Biochemist: What is the target, and where does the binder sit?

Structural biologist: It is a flagellar protein from Bacillales, possibly a single domain. A helical minibinder lies along a helical stretch of it and nearby loops. All structures and binding effects here are model predictions, so experiments might show something different.

Biochemist: The target sequence is: MSVPQQLMVANCPRCGKVFQRNLRNQCMDCSTSINDQLKDCVDYLRRNYRSSNEQVCAVTGVSNIQLQVWMKEGKLHLSDYPNLSYQCASCAEPIREHKLCVSCSTRITREIRKLSESVTVQQRMKQPELKPQGNTGGFKISDRWNRV

The starting binder is: SNRRIIRRIIRIMRELIEIEDEETFEQIKELAKILKKIFPKNGEKLEKLIQKAQDLLKAIKAGDEDDPSEEERKDLEKVIEAIRKILEELAKQ

The two are predicted to dock like this:
């Protein structure tokens, strides 16, 4: 009891009760219920490893949101359960690994590349004219003049 | 223009910071490097905060996943909130 308890209290986001802060950010009553639900889900999945998210939720009464939280926390290993999935953090497409689907990951990578190029071009336009001026004479270079 | 490019960068960083994943933190760091070319002080501050967030996330994952340190998780949330505030300030410009 070396830590002041009043400095470590919060309101439970699920039920509103005041509780001692903990890793789950939940009061003890909510945490006990959630742990019991996780146990039910694990027990069910061990017996029914091919179950989908919908099937698990229907049997155990847990929400799909809570089930996905456990998947992201590593309390349910998707390698053991082939028909479980969670949503891409950006577009909600069902995925089984990583945090973003391939489509969203590719889009973001492409956008970063385009933004990097755009800033580089704008910085070069604002810098002093220390660069070669060859581009200013481009109108003189026509294929007709280079017939050789 | 500069304003449109800056707003786009900040929008993407806001989206990615909420994912709290090592790969997305690398992407946010690349975006912070781009911002540093325009806003050197804020960009450098963002890079340092993002690196601290990555280090905290790695420490949390290297520990016992069933019993991660409450202190490290609180520190990570503080760092992410600091990043959010800087991004909000830049978005108002």
């Amino acid at each position: 009891m070396s830590v002041p308890q009043q400095l470590m209290v919060a309101n439970c986001p699920r039920c509103g009760k005041v509780f001692q802060r903990n890793l789950r950010n939940q009061c003890m009553d909510c945490s006990t219920s959630i742990n019991d639900q996780l146990k039910d889900c694990v027990d069910y999945l061990r017996r029914n490893y091919r179950s989908s998210n919908e099937q698990v939720c229907a049997v155990t009464g847990v929400s799909n949101i809570q089930l996905q939280v456990w998947m992201k926390e590593g309390k349910l290993h998707l390698s053991d359960y082939p028909n479980l999935s969670y949503q891409c953090a950006s577009c909600a497409e069902p995925i089984r690994e990583h945090k973003l689907c391939v489509s969203c990951s590719t889009r973001i990578t492409r956008e970063i590349r385009k933004l990097s190029e755009s800033v580089t071009v704008q910085q070069r336009m604002k810098q002093p004219e220390l660069k070669p001026q060859g581009n200013t004479g481009g109108f003189k270079i026509s294929d007709r003049w280079n017939r050789v | 223009s500069n304003r449109r490019i800056i707003r786009r960068i900040i929008r993407i960083m806001r989206e990615l910071i909420e994912i709290e994943d090592e790969e997305t933190f690398e992407q946010i760091k690349e975006l912070a490097k781009i911002l540093k070319k325009i806003f050197p002080k804020n960009g450098e501050k963002l890079e340092k905060l993002i690196q601290k967030a990555q280090d905290l996330l790695k420490a949390i994952k290297a520990g016992d996943e069933d019993d991660p340190s409450e202190e490290e998780r609180k520190d990570l949330e503080k760092v992410i909130e600091a990043i959010r505030k800087i991004l909000e300030e830049l978005a108002k410009q």

What does the binder mutation Ile5Gln do?

Structural biologist: Ile5, in helix 1, rests against target Ser118 and Gln122. The mutation is predicted to be very damaging. The binder cannot be placed reliably, so its new contacts are unknown, but this spot may need a nonpolar side chain.

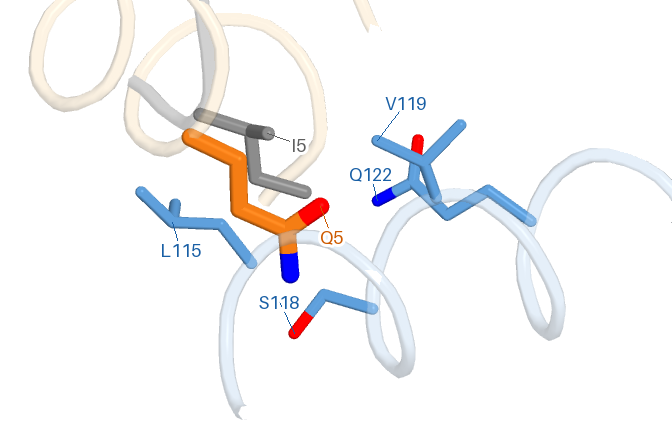
Ile5Gln laid onto the earlier pose, with the old side chain gray, the new one orange, and target Leu115, Ser118, Val119 and Gln122 blue. Dashes in these pictures mark polar contacts in a single prediction; the description keeps to bonds found in a majority of the models.

Biochemist: And Gly63Ala?

Structural biologist: This loop glycine has no lasting contact with the target, and the swap is predicted to be harmless. Alanine makes none either, though binder Arg8 loses touch with target Leu115. The start remains the working design.

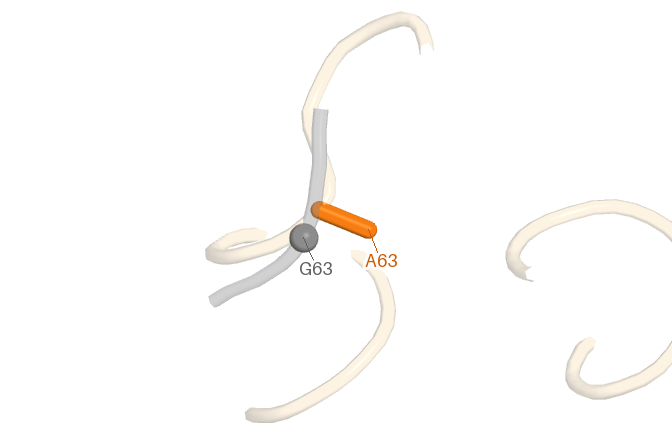
Gly63Ala, with no target residue near enough to draw.

Biochemist: What about Thr24Met in helix 2?

Structural biologist: Thr24 only grazes target Leu100. This design is predicted to bind worse. Methionine sits more fully against Leu100, but binder Arg8 loses its salt bridge to target Glu111, and contacts with target Ser118 and Val119 go too. The extra bulk may disturb the fit elsewhere.

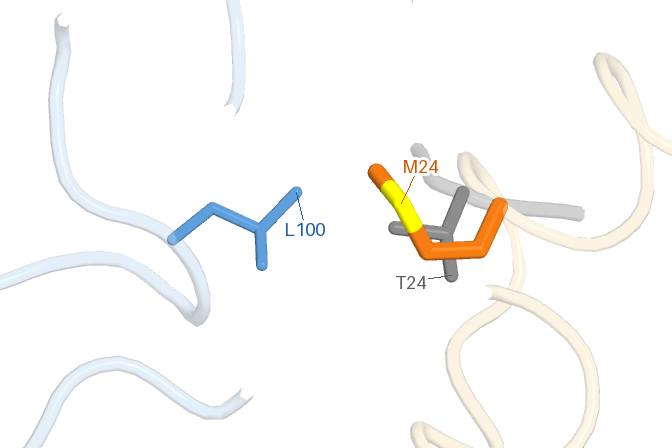
Thr24Met beside target Leu100.

Biochemist: How does Asp21Glu fare?

Structural biologist: Asp21, in a loop, lies against target Lys99 and forms a salt bridge with it. Glutamate is expected to reduce affinity sharply. No dependable binding arrangement emerges. Since the charge is unchanged, the added length may be the trouble.

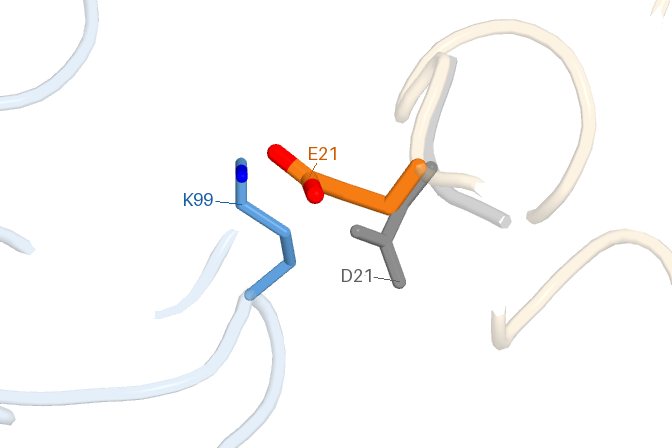
Asp21Glu laid onto the earlier pose, beside target Lys99.

Biochemist: And Ile5Lys?

Structural biologist: This replaces the isoleucine against target Ser118 and Gln122, and is predicted to be harmful. Lysine touches target Leu115 and hydrogen-bonds to Ser118, while binder Arg8 and Asp21 lose their salt bridges. A hydrogen bond seems poor compensation for isoleucine's nonpolar packing.

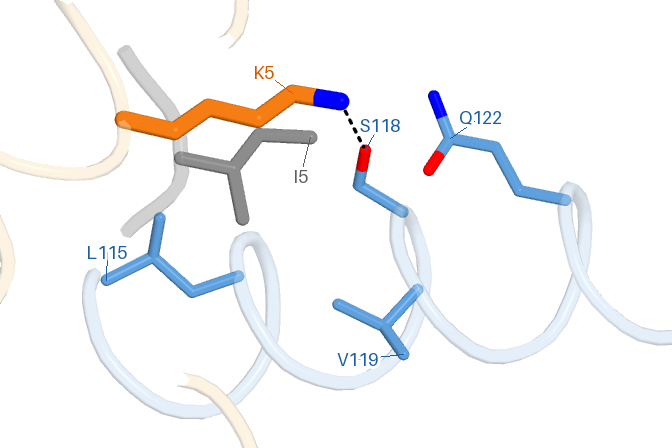
Ile5Lys among target Leu115, Ser118, Val119 and Gln122.

Biochemist: What happens with Asn2Ser?

Structural biologist: Asn2, early in helix 1, brushes target Gln122 and Lys126. The mutation is predicted to destabilize the complex. Serine keeps only a faint touch on Gln122, perhaps because it is shorter, though such light contacts explain little.

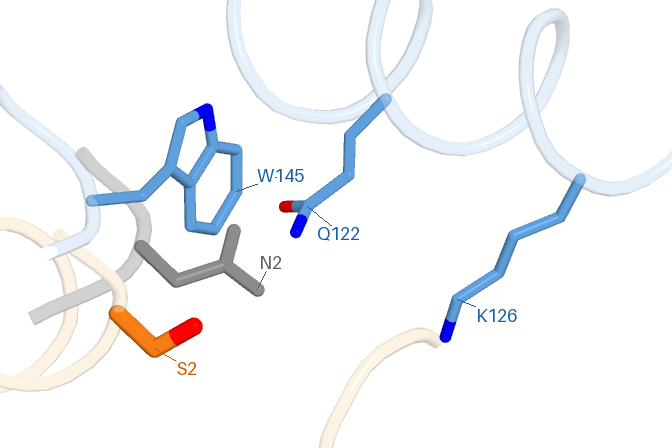
Asn2Ser with target Gln122, Lys126 and Trp145.

Biochemist: What about Ile5Tyr, Glu15Lys and Lys37Val together?

Structural biologist: Ile5 meets target Ser118 and Gln122. Glu15, also in helix 1, hydrogen-bonds to target Ser90 and forms a salt bridge with Arg107. Binder Lys37, in helix 2, lies against target Val119 and makes a backbone hydrogen bond with Gln123. The combination is predicted to bind far worse, and its placement is too uncertain to give contacts. Tyrosine may be too bulky, or the new lysine may repel target Arg107, but no single mutation can be blamed.

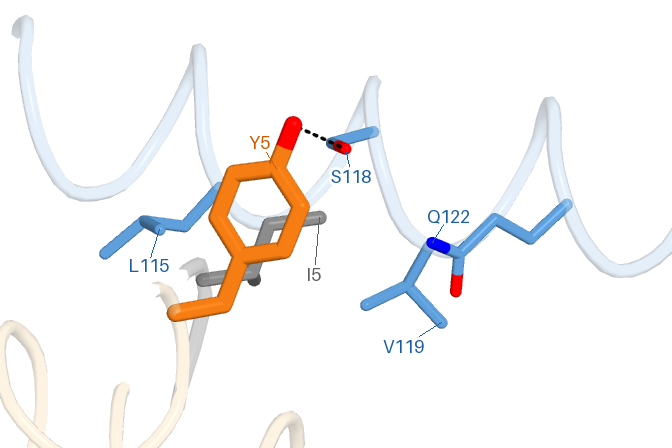
Ile5Tyr with target Leu115, Ser118, Val119 and Gln122.

Biochemist: And Ile50Ala in helix 3?

Structural biologist: Ile50 has no persistent target contact. Alanine is predicted to be helpful, and this becomes the working design. The new residue also stays off the interface, while binder Ile5 gains contact with target Val119 and binder Arg8 loses its salt bridge. The helices may settle differently, but the contacts do not explain the gain.

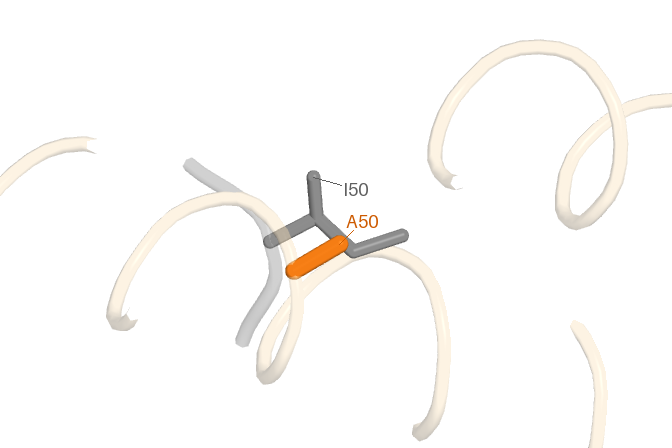
Ile50Ala, with no target residue close enough to show.

Biochemist: What do Ile5Gln, Arg73Lys and Glu77Arg do on that background?

Structural biologist: Ile5 now rests on target Ser118 and Val119, while binder Arg73 and Glu77, in helix 4, make no lasting contact. This design is predicted to bind worse. Glutamine touches target Leu115 and Val119 and hydrogen-bonds to Ser118, and binder Lys37 gains a hydrogen bond to target Thr120. The helix 4 replacements stay off the interface, so position 5 is the likeliest cause.

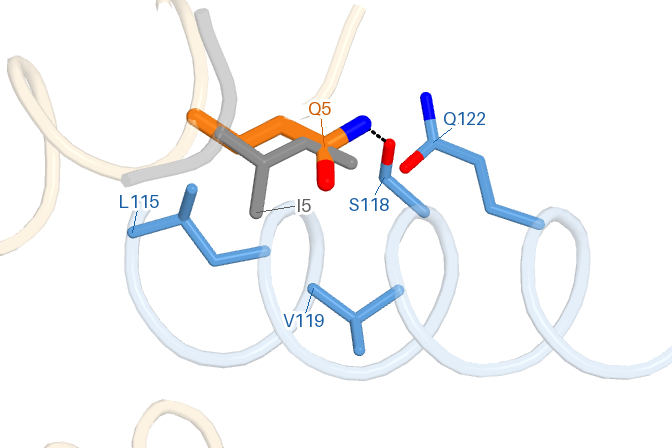
Ile5Gln among target Leu115, Ser118, Val119 and Gln122.

Biochemist: And Ile5Gln alone on the working design?

Structural biologist: Replacing the same isoleucine against target Ser118 and Val119 is predicted to destabilize the complex greatly. Glutamine meets target Leu115 and hydrogen-bonds to Ser118, and binder Glu20 gains a backbone hydrogen bond with target Lys99. Again, polar contacts apparently cannot replace the nonpolar fit.

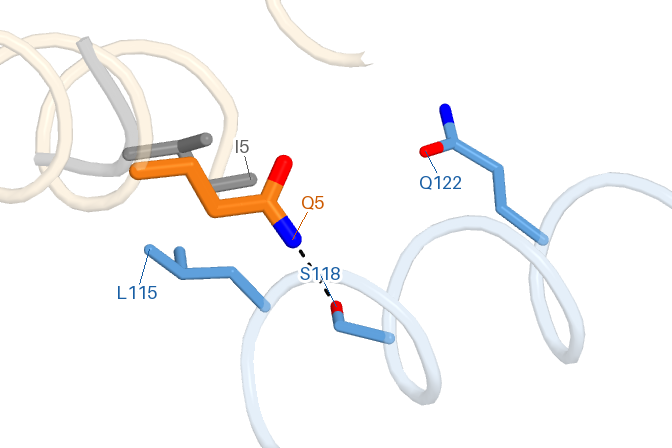
Ile5Gln, with the old binder laid onto the new pose, beside target Leu115, Ser118 and Gln122.

Biochemist: How about Asn2Met, Ile12Leu and Gln27Met?

Structural biologist: Asn2 grazes target Gln122 and Lys126, Ile12 in helix 1 touches target Glu111, and Gln27 in helix 2 touches target Ile112. Together the mutations are expected to enhance affinity, and all three join Ile50Ala in the working design. Met2 lies against target Val119 and Gln122, Leu12 reaches target Ile108 as well as Glu111, and Met27 spans target Leu100, Ser105, Ile108 and Ile112.

Elsewhere in the binder, Arg8 regains its salt bridge, Glu23 hydrogen-bonds to target Ser105 and Thr24 settles against target Leu100, while Glu15 loses both polar contacts and Ile5 leaves target Val119. Fuller coverage of the target's nonpolar side chains probably explains the gain, though the credit cannot be divided.

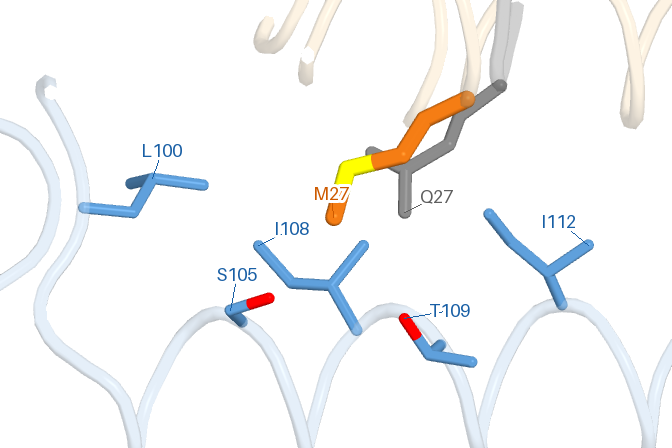
Gln27Met with target Leu100, Ser105, Ile108, Thr109 and Ile112.

Biochemist: What does Glu77Arg do by itself?

Structural biologist: Glu77 has no stable partner on the target, and the mutation is predicted to be tolerated. Arginine finds none either, which may be why reversing the charge matters little. The working design is unchanged.

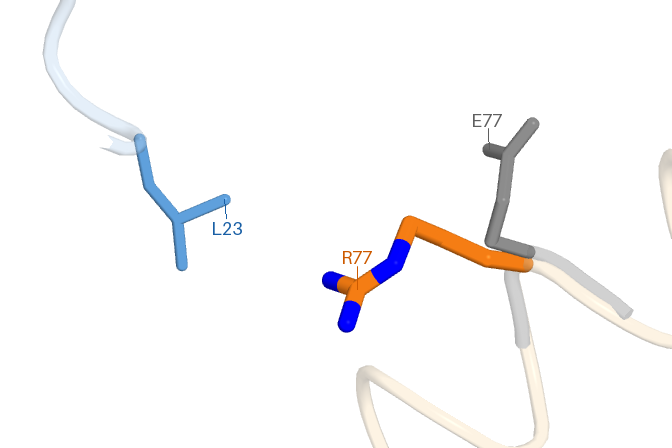
Glu77Arg near target Leu23.

Biochemist: And Thr24Trp?

Structural biologist: Thr24 now sits against target Leu100. Tryptophan is predicted to be severely damaging. It contacts target Leu100, Ser105 and Ile108, but the binder shifts. Binder Glu15 recovers its polar contacts and Ile19 reaches target Leu100, yet Met2 loses target Val119, Met27 loses target Leu100, and Glu23 loses its hydrogen bond. As with methionine here, a large side chain seems to gain local contact at the expense of the wider fit.

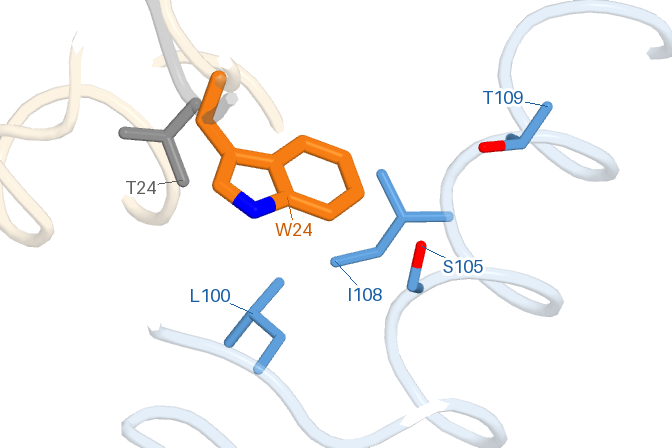
Thr24Trp with target Leu100, Ser105, Ile108 and Thr109.

Biochemist: What about Asp21Ser, Glu70Ser and Glu77Arg?

Structural biologist: Asp21 touches target Lys99, now without a salt bridge. Glu70, in helix 4, touches target Leu23, and Glu77 has no regular partner. The set is predicted to be harmless but brings no gain, so it is not kept. Ser21 still meets target Lys99. Ser70 lets go of target Leu23, which binder Ser69 now contacts and Arg77 brushes, and Thr24 loses target Leu100. Position 21 may need shortness more than charge.

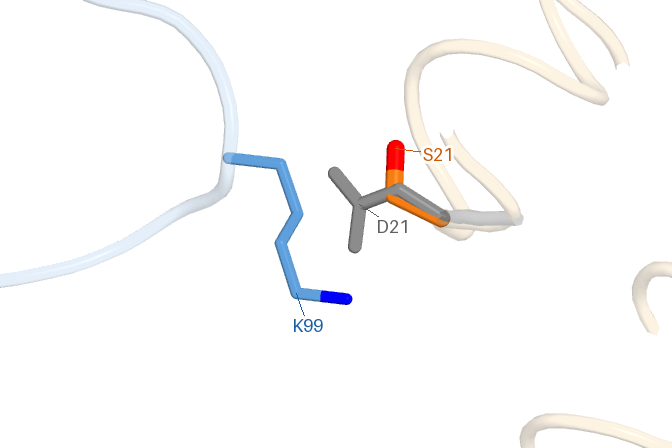
Asp21Ser beside target Lys99.

Biochemist: And Ile5Gln with Arg73Lys and Glu88Asp?

Structural biologist: Ile5 rests against target Ser118 and Gln122, while binder Arg73 and Glu88, in helix 4, are off the interface. This design is expected to reduce affinity steeply. Glutamine only hydrogen-bonds to target Ser118, and the other replacements find no partner. The binder shifts, making new contacts through Met2, Ile6 and Ile9, while Leu12 loses target Ile108 and Glu111, and Thr24 loses target Leu100. Given its earlier effects alone, Ile5Gln is the probable cause.

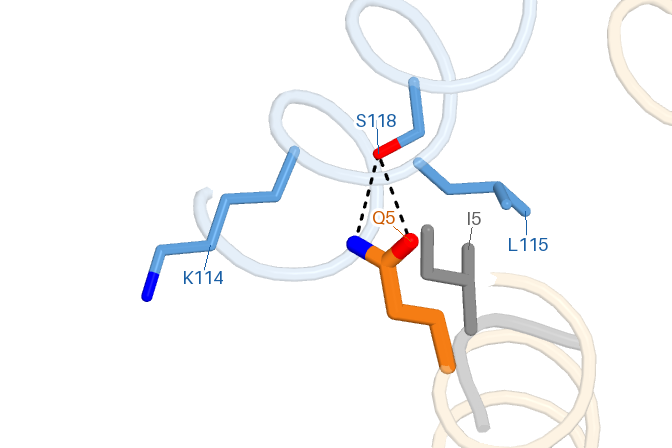
Ile5Gln, with the old binder laid onto the new pose, beside target Lys114, Leu115 and Ser118.

Biochemist: Which design is best overall?

Structural biologist: The one carrying Asn2Met, Ile12Leu, Gln27Met and Ile50Ala. It is predicted to bind far better than the start, with a confidently modelled interface.

Its sequence is: SMRRIIRRIIRLMRELIEIEDEETFEMIKELAKILKKIFPKNGEKLEKLAQKAQDLLKAIKAGDEDDPSEEERKDLEKVIEAIRKILEELAKQ

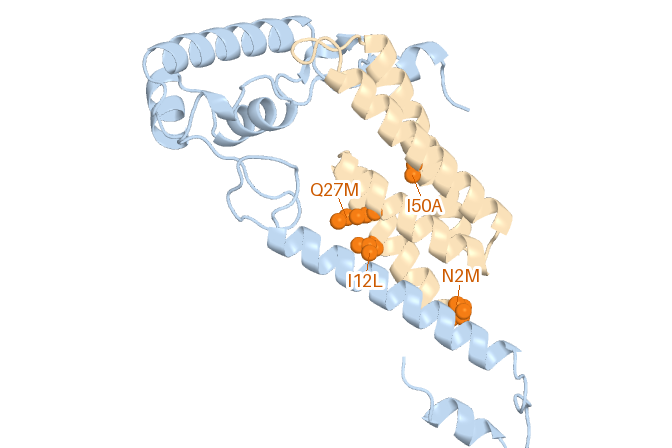
The final complex, with the target pale blue, the binder pale orange, and side chains that differ from the start as orange spheres.

Biochemist: So what does this target want from a binder?

Structural biologist: The predictions favor nonpolar coverage of target Leu100, Ile108, Ile112, Leu115 and Val119. Binder Ile9, Leu16, Leu31, Ile34 and Ile38 supply it, along with Met2, Leu12 and Met27, which are favored as a group. At the edges, binder Arg8 pairs with target Glu111, Glu23 with target Ser105, and Lys37 with target Gln123. Away from the interface, alanine is preferred to isoleucine at binder position 50.

They also favor keeping isoleucine at binder position 5 and short side chains at 21 and 24. The things to avoid are glutamine or lysine at 5, serine at 2, glutamate at 21, and methionine or tryptophan at 24, even where they offer a new local contact.